Client: What surface does this minibinder cover on its target, a polymerase nucleotidyl transferase domain-containing protein?

The target sequence is: MGKTKTALDKEQVVRRTVERLREKIRVQEVILFGSRARGEGDEWSDLDLAVISPDFARMSHRRVMDLLVDVALAVDSSVEIRPYTPQDLKEARPTNFLGHIVAEGKVVYKDGRFRLAVRRSDRYEPAGR

The 65-residue starting binder is: MTEREFYRRLKRAIRHLPKAQRTLIWLVVFSVARRTGSPVGNTPAVRRELRSLFPELTEKIMRSV

Modelled complex:
Amino acid sequence: MGKTKTALDKEQVVRRTVERLREKIRVQEVILFGSRARGEGDEWSDLDLAVISPDFARMSHRRVMDLLVDVALAVDSSVEIRPYTPQDLKEARPTNFLGHIVAEGKVVYKDGRFRLAVRRSDRYEPAGR
Amino acid sequence: MTEREFYRRLKRAIRHLPKAQRTLIWLVVFSVARRTGSPVGNTPAVRRELRSLFPELTEKIMRSV
């Protein structure tokens, strides 16, 4: 009954988050990181998402905050969005935080396509679109 | 302290705060690091900017990170 509930909730939350973000900004890439990416989180753990958008470079802190809060409240308040620009991604190094995210995180959206395995807990099923 | 450990500690330290406050704190932390080319961390620049937004709360938060 709830055996795969966390995985389905995670995928639903990611999809809804990106869809809501795309209403306002271009979303280039989204990387899931933190304990939820490693399968170590519980129901109270945040869903940590790094969002890469060129539009963040041209937005005030106030406007970014309003957008990210509105999206999280509309989708799931456990979502923690970390805004990055493509330049940040280009400059990522193993020694900085984004570099750790890139190395250890899971790309869940890129180039207009979700990379969510609806069957991540079942390795024999194809990745869904 | 590594950026990953700082991230973990800060996340724990602010978990109880309202979503808008948590979001703004993260925006400041990452924005300062990006602007200064510094690692994400408990830096004077981060503390200064957070203190201007949250005068009393910043000291409580940053003491543990």

Consultant: The site spans helices, strands and loops, and mixes nonpolar and charged side chains. Every structure and binding effect here is computed by a structure prediction model, not measured.

Client: The first candidate combines K19S, R22F and L24F in the binder's second helix. What happens?

Consultant: The starting design has no reliable placement on the target, so the old residues have no assignable contacts. Together these substitutions are expected to reduce affinity. The candidate's placement is also uncertain, leaving no structural explanation. The start remains the incumbent, our best design so far.

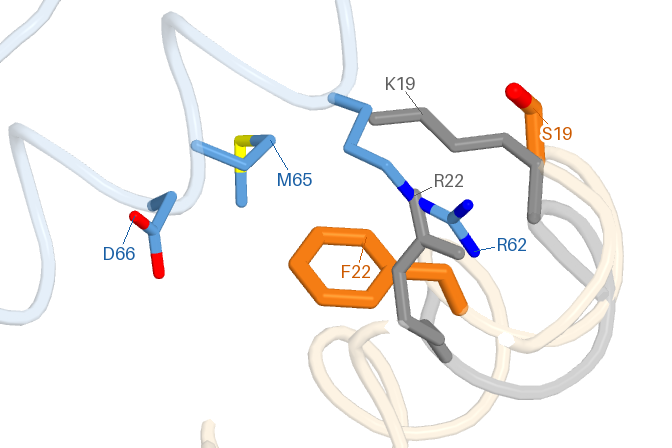
K19S and R22F near target Arg62, Met65 and Asp66, with the old binder laid onto the new pose, old side chains gray, new ones orange and target residues blue. Here and below, any dashes link polar atoms that lie close in one sampled model; only those that persist from model to model count as bonds in the text.

Client: What about R4P in the first helix, with F30Q and R34D in the second?

Consultant: Again the old contacts are unknown. This set is expected to enhance affinity and becomes the incumbent. A defined pose emerges: Pro4 rests against target Phe97 and His100, and Gln30 against target Tyr84. Asp34, however, sits near the target's similarly negative Asp88, so not every substitution necessarily helps.

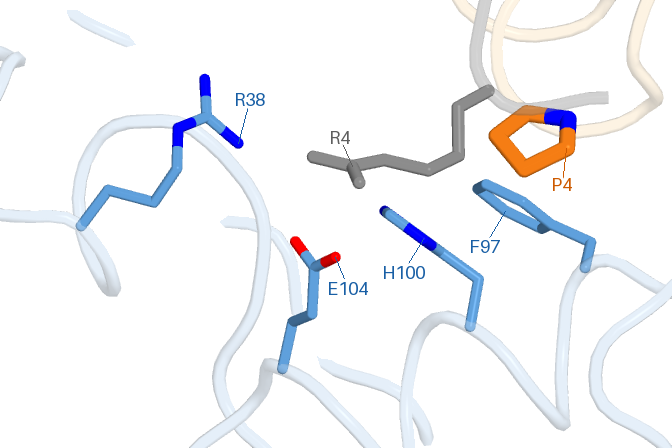
R4P with target Arg38, Phe97, His100 and Glu104.

Client: Binder Ala20, in the second helix, touches target Met65. What does A20K do?

Consultant: Enhanced affinity is expected, and Lys20 is carried forward. It reaches target Val69 as well as Met65, probably because lysine's long hydrocarbon stem covers more of that nonpolar helix face. Binder Lys19 loses contact with target Ala72.

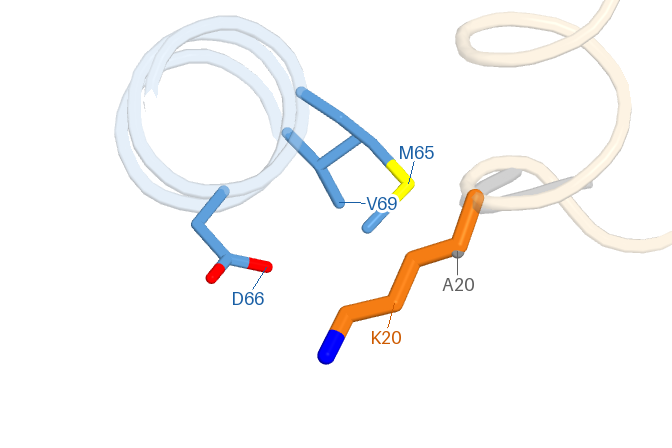
A20K with target Met65, Asp66 and Val69.

Client: And P4S, replacing the proline against target Phe97 and His100?

Consultant: That is expected to reduce affinity, so proline stays. Serine only grazes His100; a small polar group seems a poor replacement for a nonpolar ring beside these aromatics.

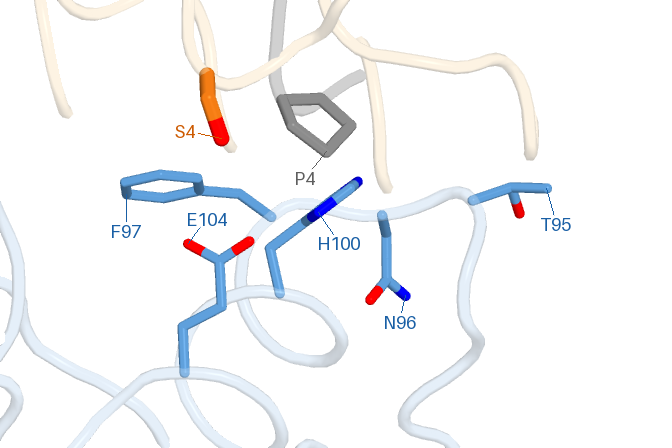
P4S with target Asn96, Phe97 and His100.

Client: How do K19Q, T23W and L27Q fare together?

Consultant: All lie in the second helix. Lys19 runs along target Val69 and Leu73, hydrogen-bonds to the Ser77 and Val79 backbones, and forms a salt bridge with Glu80. Binder Thr23 touches target Met65 and Val69, while binder Leu27 nestles among target His61, Val64, Met65 and Pro83. The combination is expected to reduce affinity sharply and is dropped. No dependable pose remains. Lost charge, added bulk or buried polarity could each contribute.

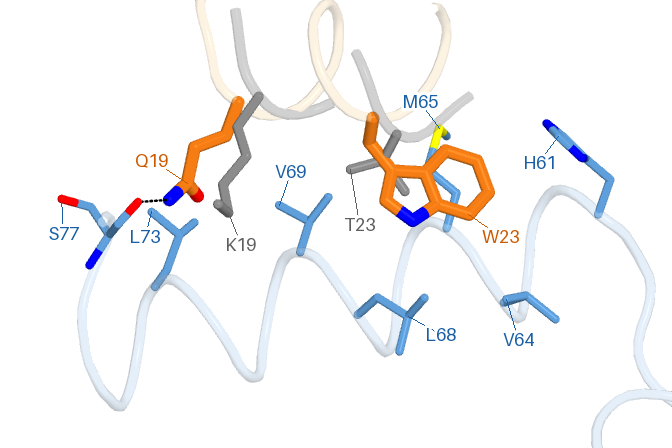
K19Q and T23W with target Met65, Val69, Leu73 and Ser77.

Client: In the binder's first helix, Glu3 touches target Asn96 and hydrogen-bonds to the Phe97 backbone. What about E3R?

Consultant: A large reduction in affinity is expected, so Glu3 stays. The placement becomes uncertain. Glutamate can accept a hydrogen bond from a backbone NH, which arginine's side chain cannot, and the long positive group may also fit poorly.

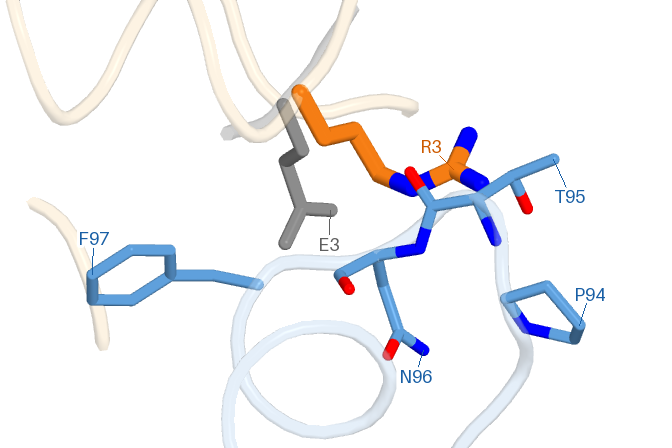
E3R laid onto the earlier pose, with target Thr95, Asn96 and Phe97.

Client: Binder Trp26, in the second helix, lies against target Arg82 and Phe97. How does W26R compare?

Consultant: It is expected to reduce affinity greatly and is set aside. The binder has no convincing pose, plausibly because a broad aromatic surface gives way to a positive charge beside Arg82.

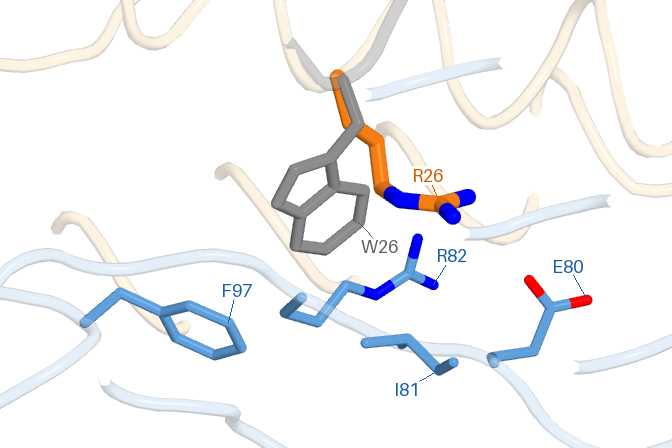
W26R laid onto the earlier pose, with target Glu80, Arg82 and Phe97.

Client: Take E3L, K19I and D34N. These alter the binder's backbone bond to target Phe97, its network around Glu80 and its charge beside Asp88.

Consultant: The expected result is reduced affinity, and the incumbent stands. Leu3 touches target Thr95, Asn96 and His100 without the hydrogen bond. Ile19 retains only target Leu73, Asn34 brushes target Asp88, and binder Thr23 gains target Leu68. The lost polar bonds may outweigh any relief from repulsion.

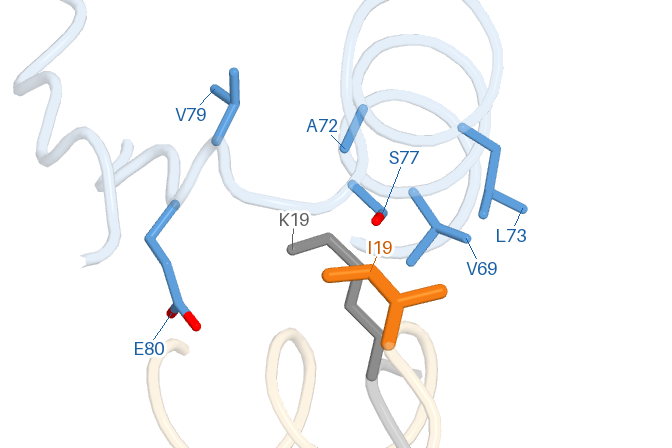
K19I with target Val69, Leu73, Ser77, Val79 and Glu80.

Client: Suppose E3L comes with K11A and L27V instead?

Consultant: Besides Glu3's backbone bond and Leu27's pocket, this involves first-helix Lys11, which forms salt bridges with target Asp46 and Asp48 while lying near the positive Arg82. Affinity is expected to fall steeply, and nothing is kept. The pose is unresolved. Since the previous candidate holds a pose with Leu3, suspicion falls on the other substitutions, though neither is isolated.

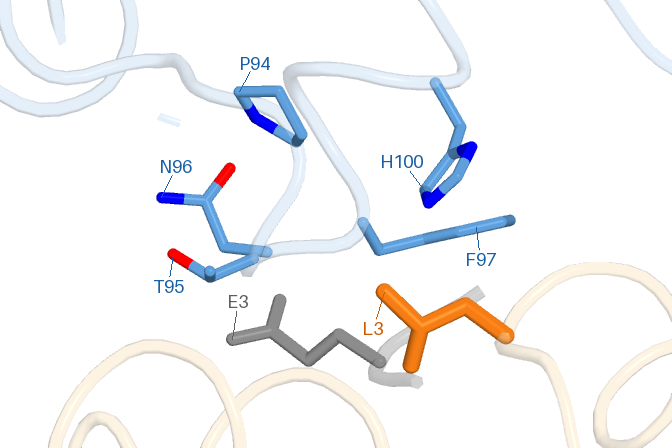
E3L with target Thr95, Asn96, Phe97 and His100.

Client: What of Y7T, where the binder's first helix meets target Phe97?

Consultant: It is expected to reduce affinity substantially, so tyrosine remains. No trustworthy placement emerges; threonine is probably too short to replace the aromatic contact.

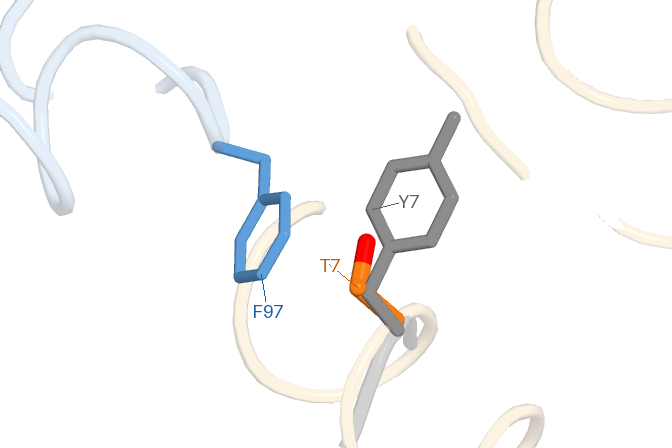
Y7T laid onto the earlier pose, with target Phe97.

Client: And E3K, at the glutamate beside target Asn96 and Phe97?

Consultant: Greatly reduced affinity is expected, and the candidate is discarded. Like arginine, lysine leaves the pose undefined. Neutral leucine can retain one, which suggests that positive charge costs something beyond the missing hydrogen bond.

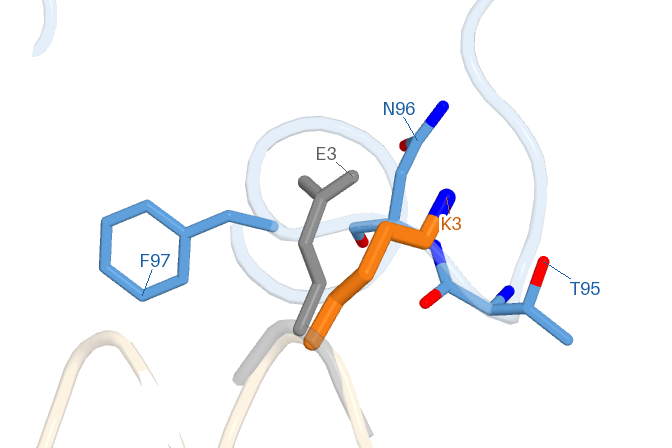
E3K laid onto the earlier pose, with target Thr95, Asn96 and Phe97.

Client: K19E changes the lysine that pairs with target Glu80 and bonds to the Ser77 and Val79 backbones. What follows?

Consultant: This is expected to reduce affinity severely, so Lys19 stays. The binder cannot be placed reliably. A carboxylate would likely repel Glu80, and it cannot donate hydrogen bonds to backbone carbonyls.

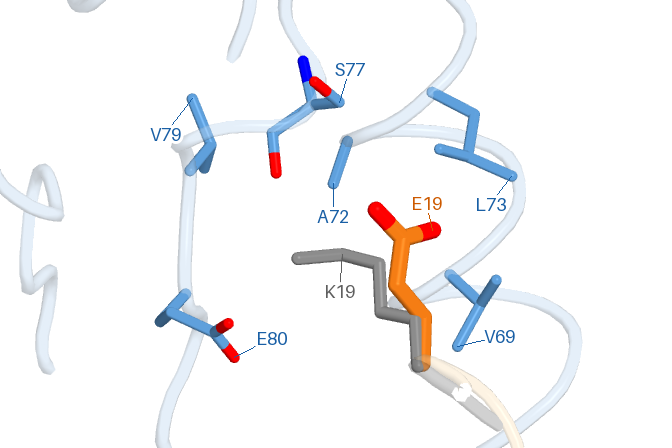
K19E laid onto the earlier pose, with target Ser77, Val79 and Glu80.

Client: How about L27Y, in the pocket formed by target His61, Val64, Met65 and Pro83?

Consultant: The prediction is a major reduction in affinity, and leucine is retained. No clear pose survives, perhaps because tyrosine's large ring and hydroxyl do not fit this mostly nonpolar pocket.

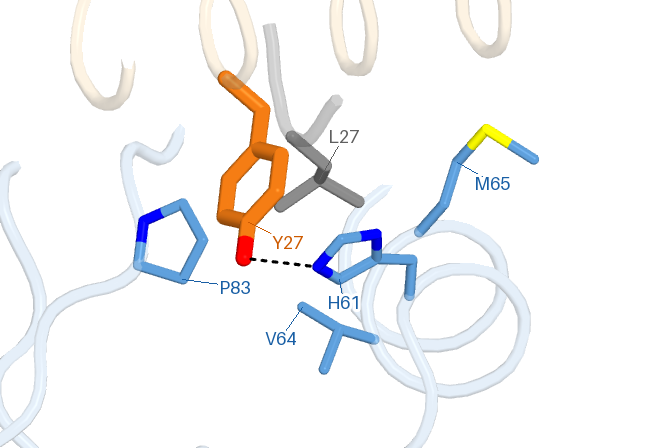
L27Y with target His61, Val64, Met65 and Pro83.

Client: P4R restores the starting residue where proline meets target Phe97 and His100. With what effect?

Consultant: It is expected to reduce affinity, so Pro4 remains. Arginine keeps target His100 and adds a salt bridge to Glu104, but loses Phe97; binder Lys19 regains target Ala72. Alongside the serine result, this suggests that proline's compact ring, or its rigidity at the helix start, matters more than an exposed charge pair.

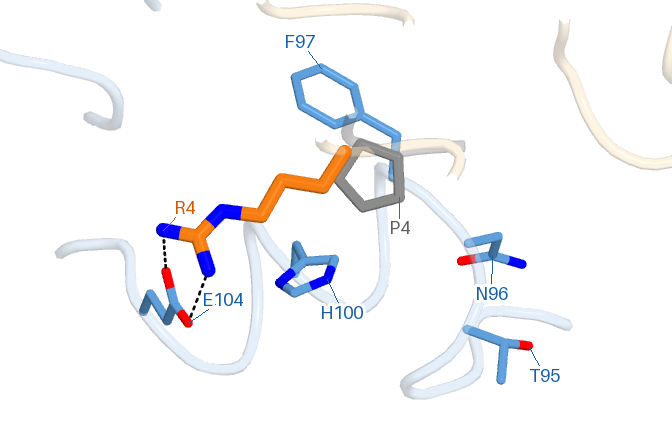
P4R with target Phe97, His100 and Glu104.

Client: D34R also restores a starting residue, replacing the aspartate near target Asp88. With what effect?

Consultant: It is expected to enhance affinity greatly, giving a new incumbent. Arg34 forms a salt bridge with Asp88, and turning repulsion into attraction is the likely reason. Binder Tyr7 also gains contact with target Phe33 and Asp48, hydrogen-bonding to the latter. The earlier set containing R34D apparently advances despite that substitution.

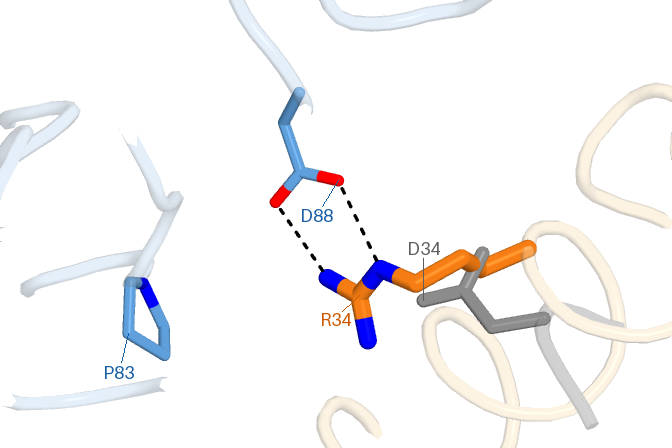
D34R with target Pro83 and Asp88.

Client: Glu3 now touches target Asn96, Phe97 and His100, and the binder's second-helix Leu24 touches target Met65. What about E3Q with L24M?

Consultant: The pair is expected to enhance affinity, and both are carried forward. Gln3 keeps the bond to the target's Phe97 backbone and adds hydrogen bonds to the Thr95 backbone and His100, plausibly because an amide both donates and accepts. Met24 reaches target His61 as well as Met65. Binder Gln30 shifts its hydrogen bond from the target's Pro83 backbone to Tyr84. Neither substitution can take sole credit.

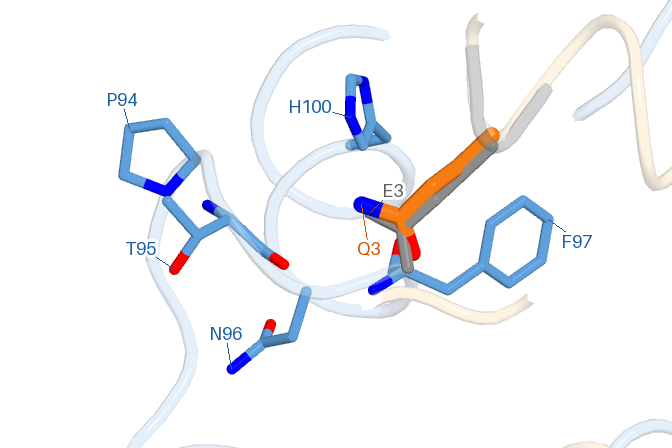
E3Q with target Thr95, Asn96, Phe97 and His100.

Client: What does K11T do at the lysine bridging target Asp46 and Asp48?

Consultant: Affinity is expected to drop sharply, so Lys11 stays. Threonine makes no consistent target contact. Binder Gln3 loses its bond to target Thr95, and binder Tyr7 its packing against target Asp48 and Arg82, although binder Arg34 gains packing against target Asp88. The lysine's salt bridges probably steady the whole first helix.

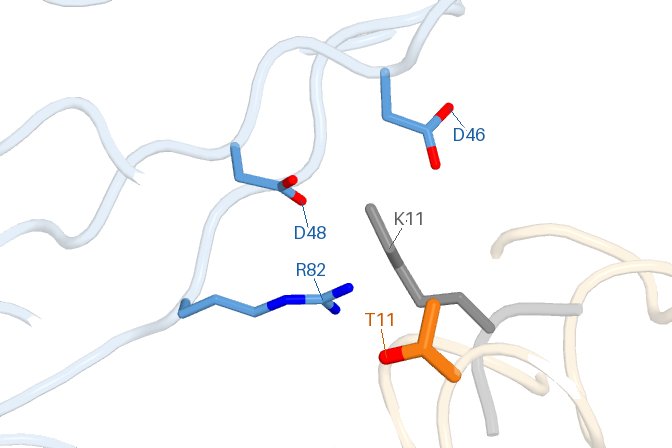
K11T with target Asp46, Asp48 and Arg82.

Client: And L27A, at the leucine among target His61, Val64, Met65 and Pro83?

Consultant: That is expected to reduce affinity heavily and is not adopted. The placement is uncertain; alanine presumably leaves the pocket underfilled.

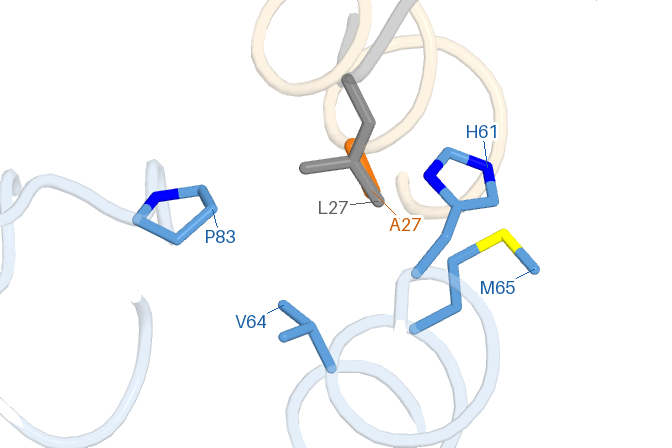
L27A with target His61, Val64, Met65 and Pro83.

Client: Consider P4D, W26L and L27M. The proline now touches target His100, the tryptophan meets target Arg82 and Phe97, and the leucine occupies that same pocket.

Consultant: Together they are expected to reduce affinity greatly, leaving the incumbent unchanged. There is no reliable pose to interpret. Losing the proline and tryptophan rings may matter, so methionine at 27 cannot be judged separately.

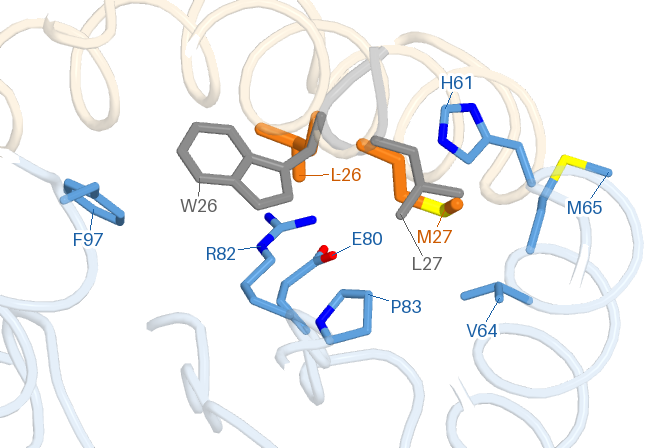
L27M and W26L laid onto the earlier pose, with target His61, Met65, Arg82, Pro83 and Phe97.

Client: Which design comes out best overall?

Consultant: The one carrying E3Q, R4P, A20K, L24M and F30Q, with its original Arg34 restored. Its interface is confidently modelled, and its expected affinity is far above the start's.

Its sequence is: MTQPEFYRRLKRAIRHLPKKQRTMIWLVVQSVARRTGSPVGNTPAVRRELRSLFPELTEKIMRSV

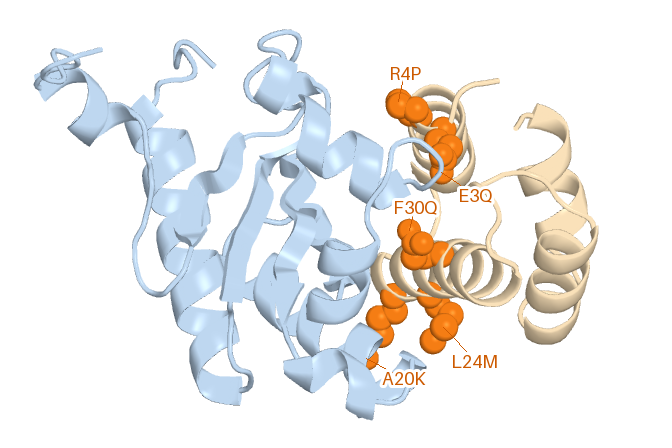
The final complex, with the target pale blue, the binder pale orange and side chains that differ from the start as orange spheres.

Client: So what does this target want from a binder?

Consultant: The predictions favor a fitted nonpolar centre: leucine at binder position 27 in the pocket by target Val64 and Met65, and aromatics at binder positions 7 and 26 against target Arg82 and Phe97. Binder Lys20, Thr23 and Met24 extend the cover over target Met65.

Around that centre, they favor positive side chains facing the target's acids: Lys11 toward Asp46 and Asp48, Lys19 toward Glu80, and Arg34 toward Asp88. Binder Arg15, Lys20 and Arg22 also form modelled salt bridges, with target Asp46, Asp66 and Glu80 respectively. Proline is preferred at binder position 4, and hydrogen-bonding glutamines appear to suit 3 and 30, although neither glutamine is assessed alone.

They disfavor positive charge at binder position 3, negative charge at 19 or 34, a short neutral residue at 11, loss of the aromatic at 7 or 26, and a much smaller or bulkier side chain at 27.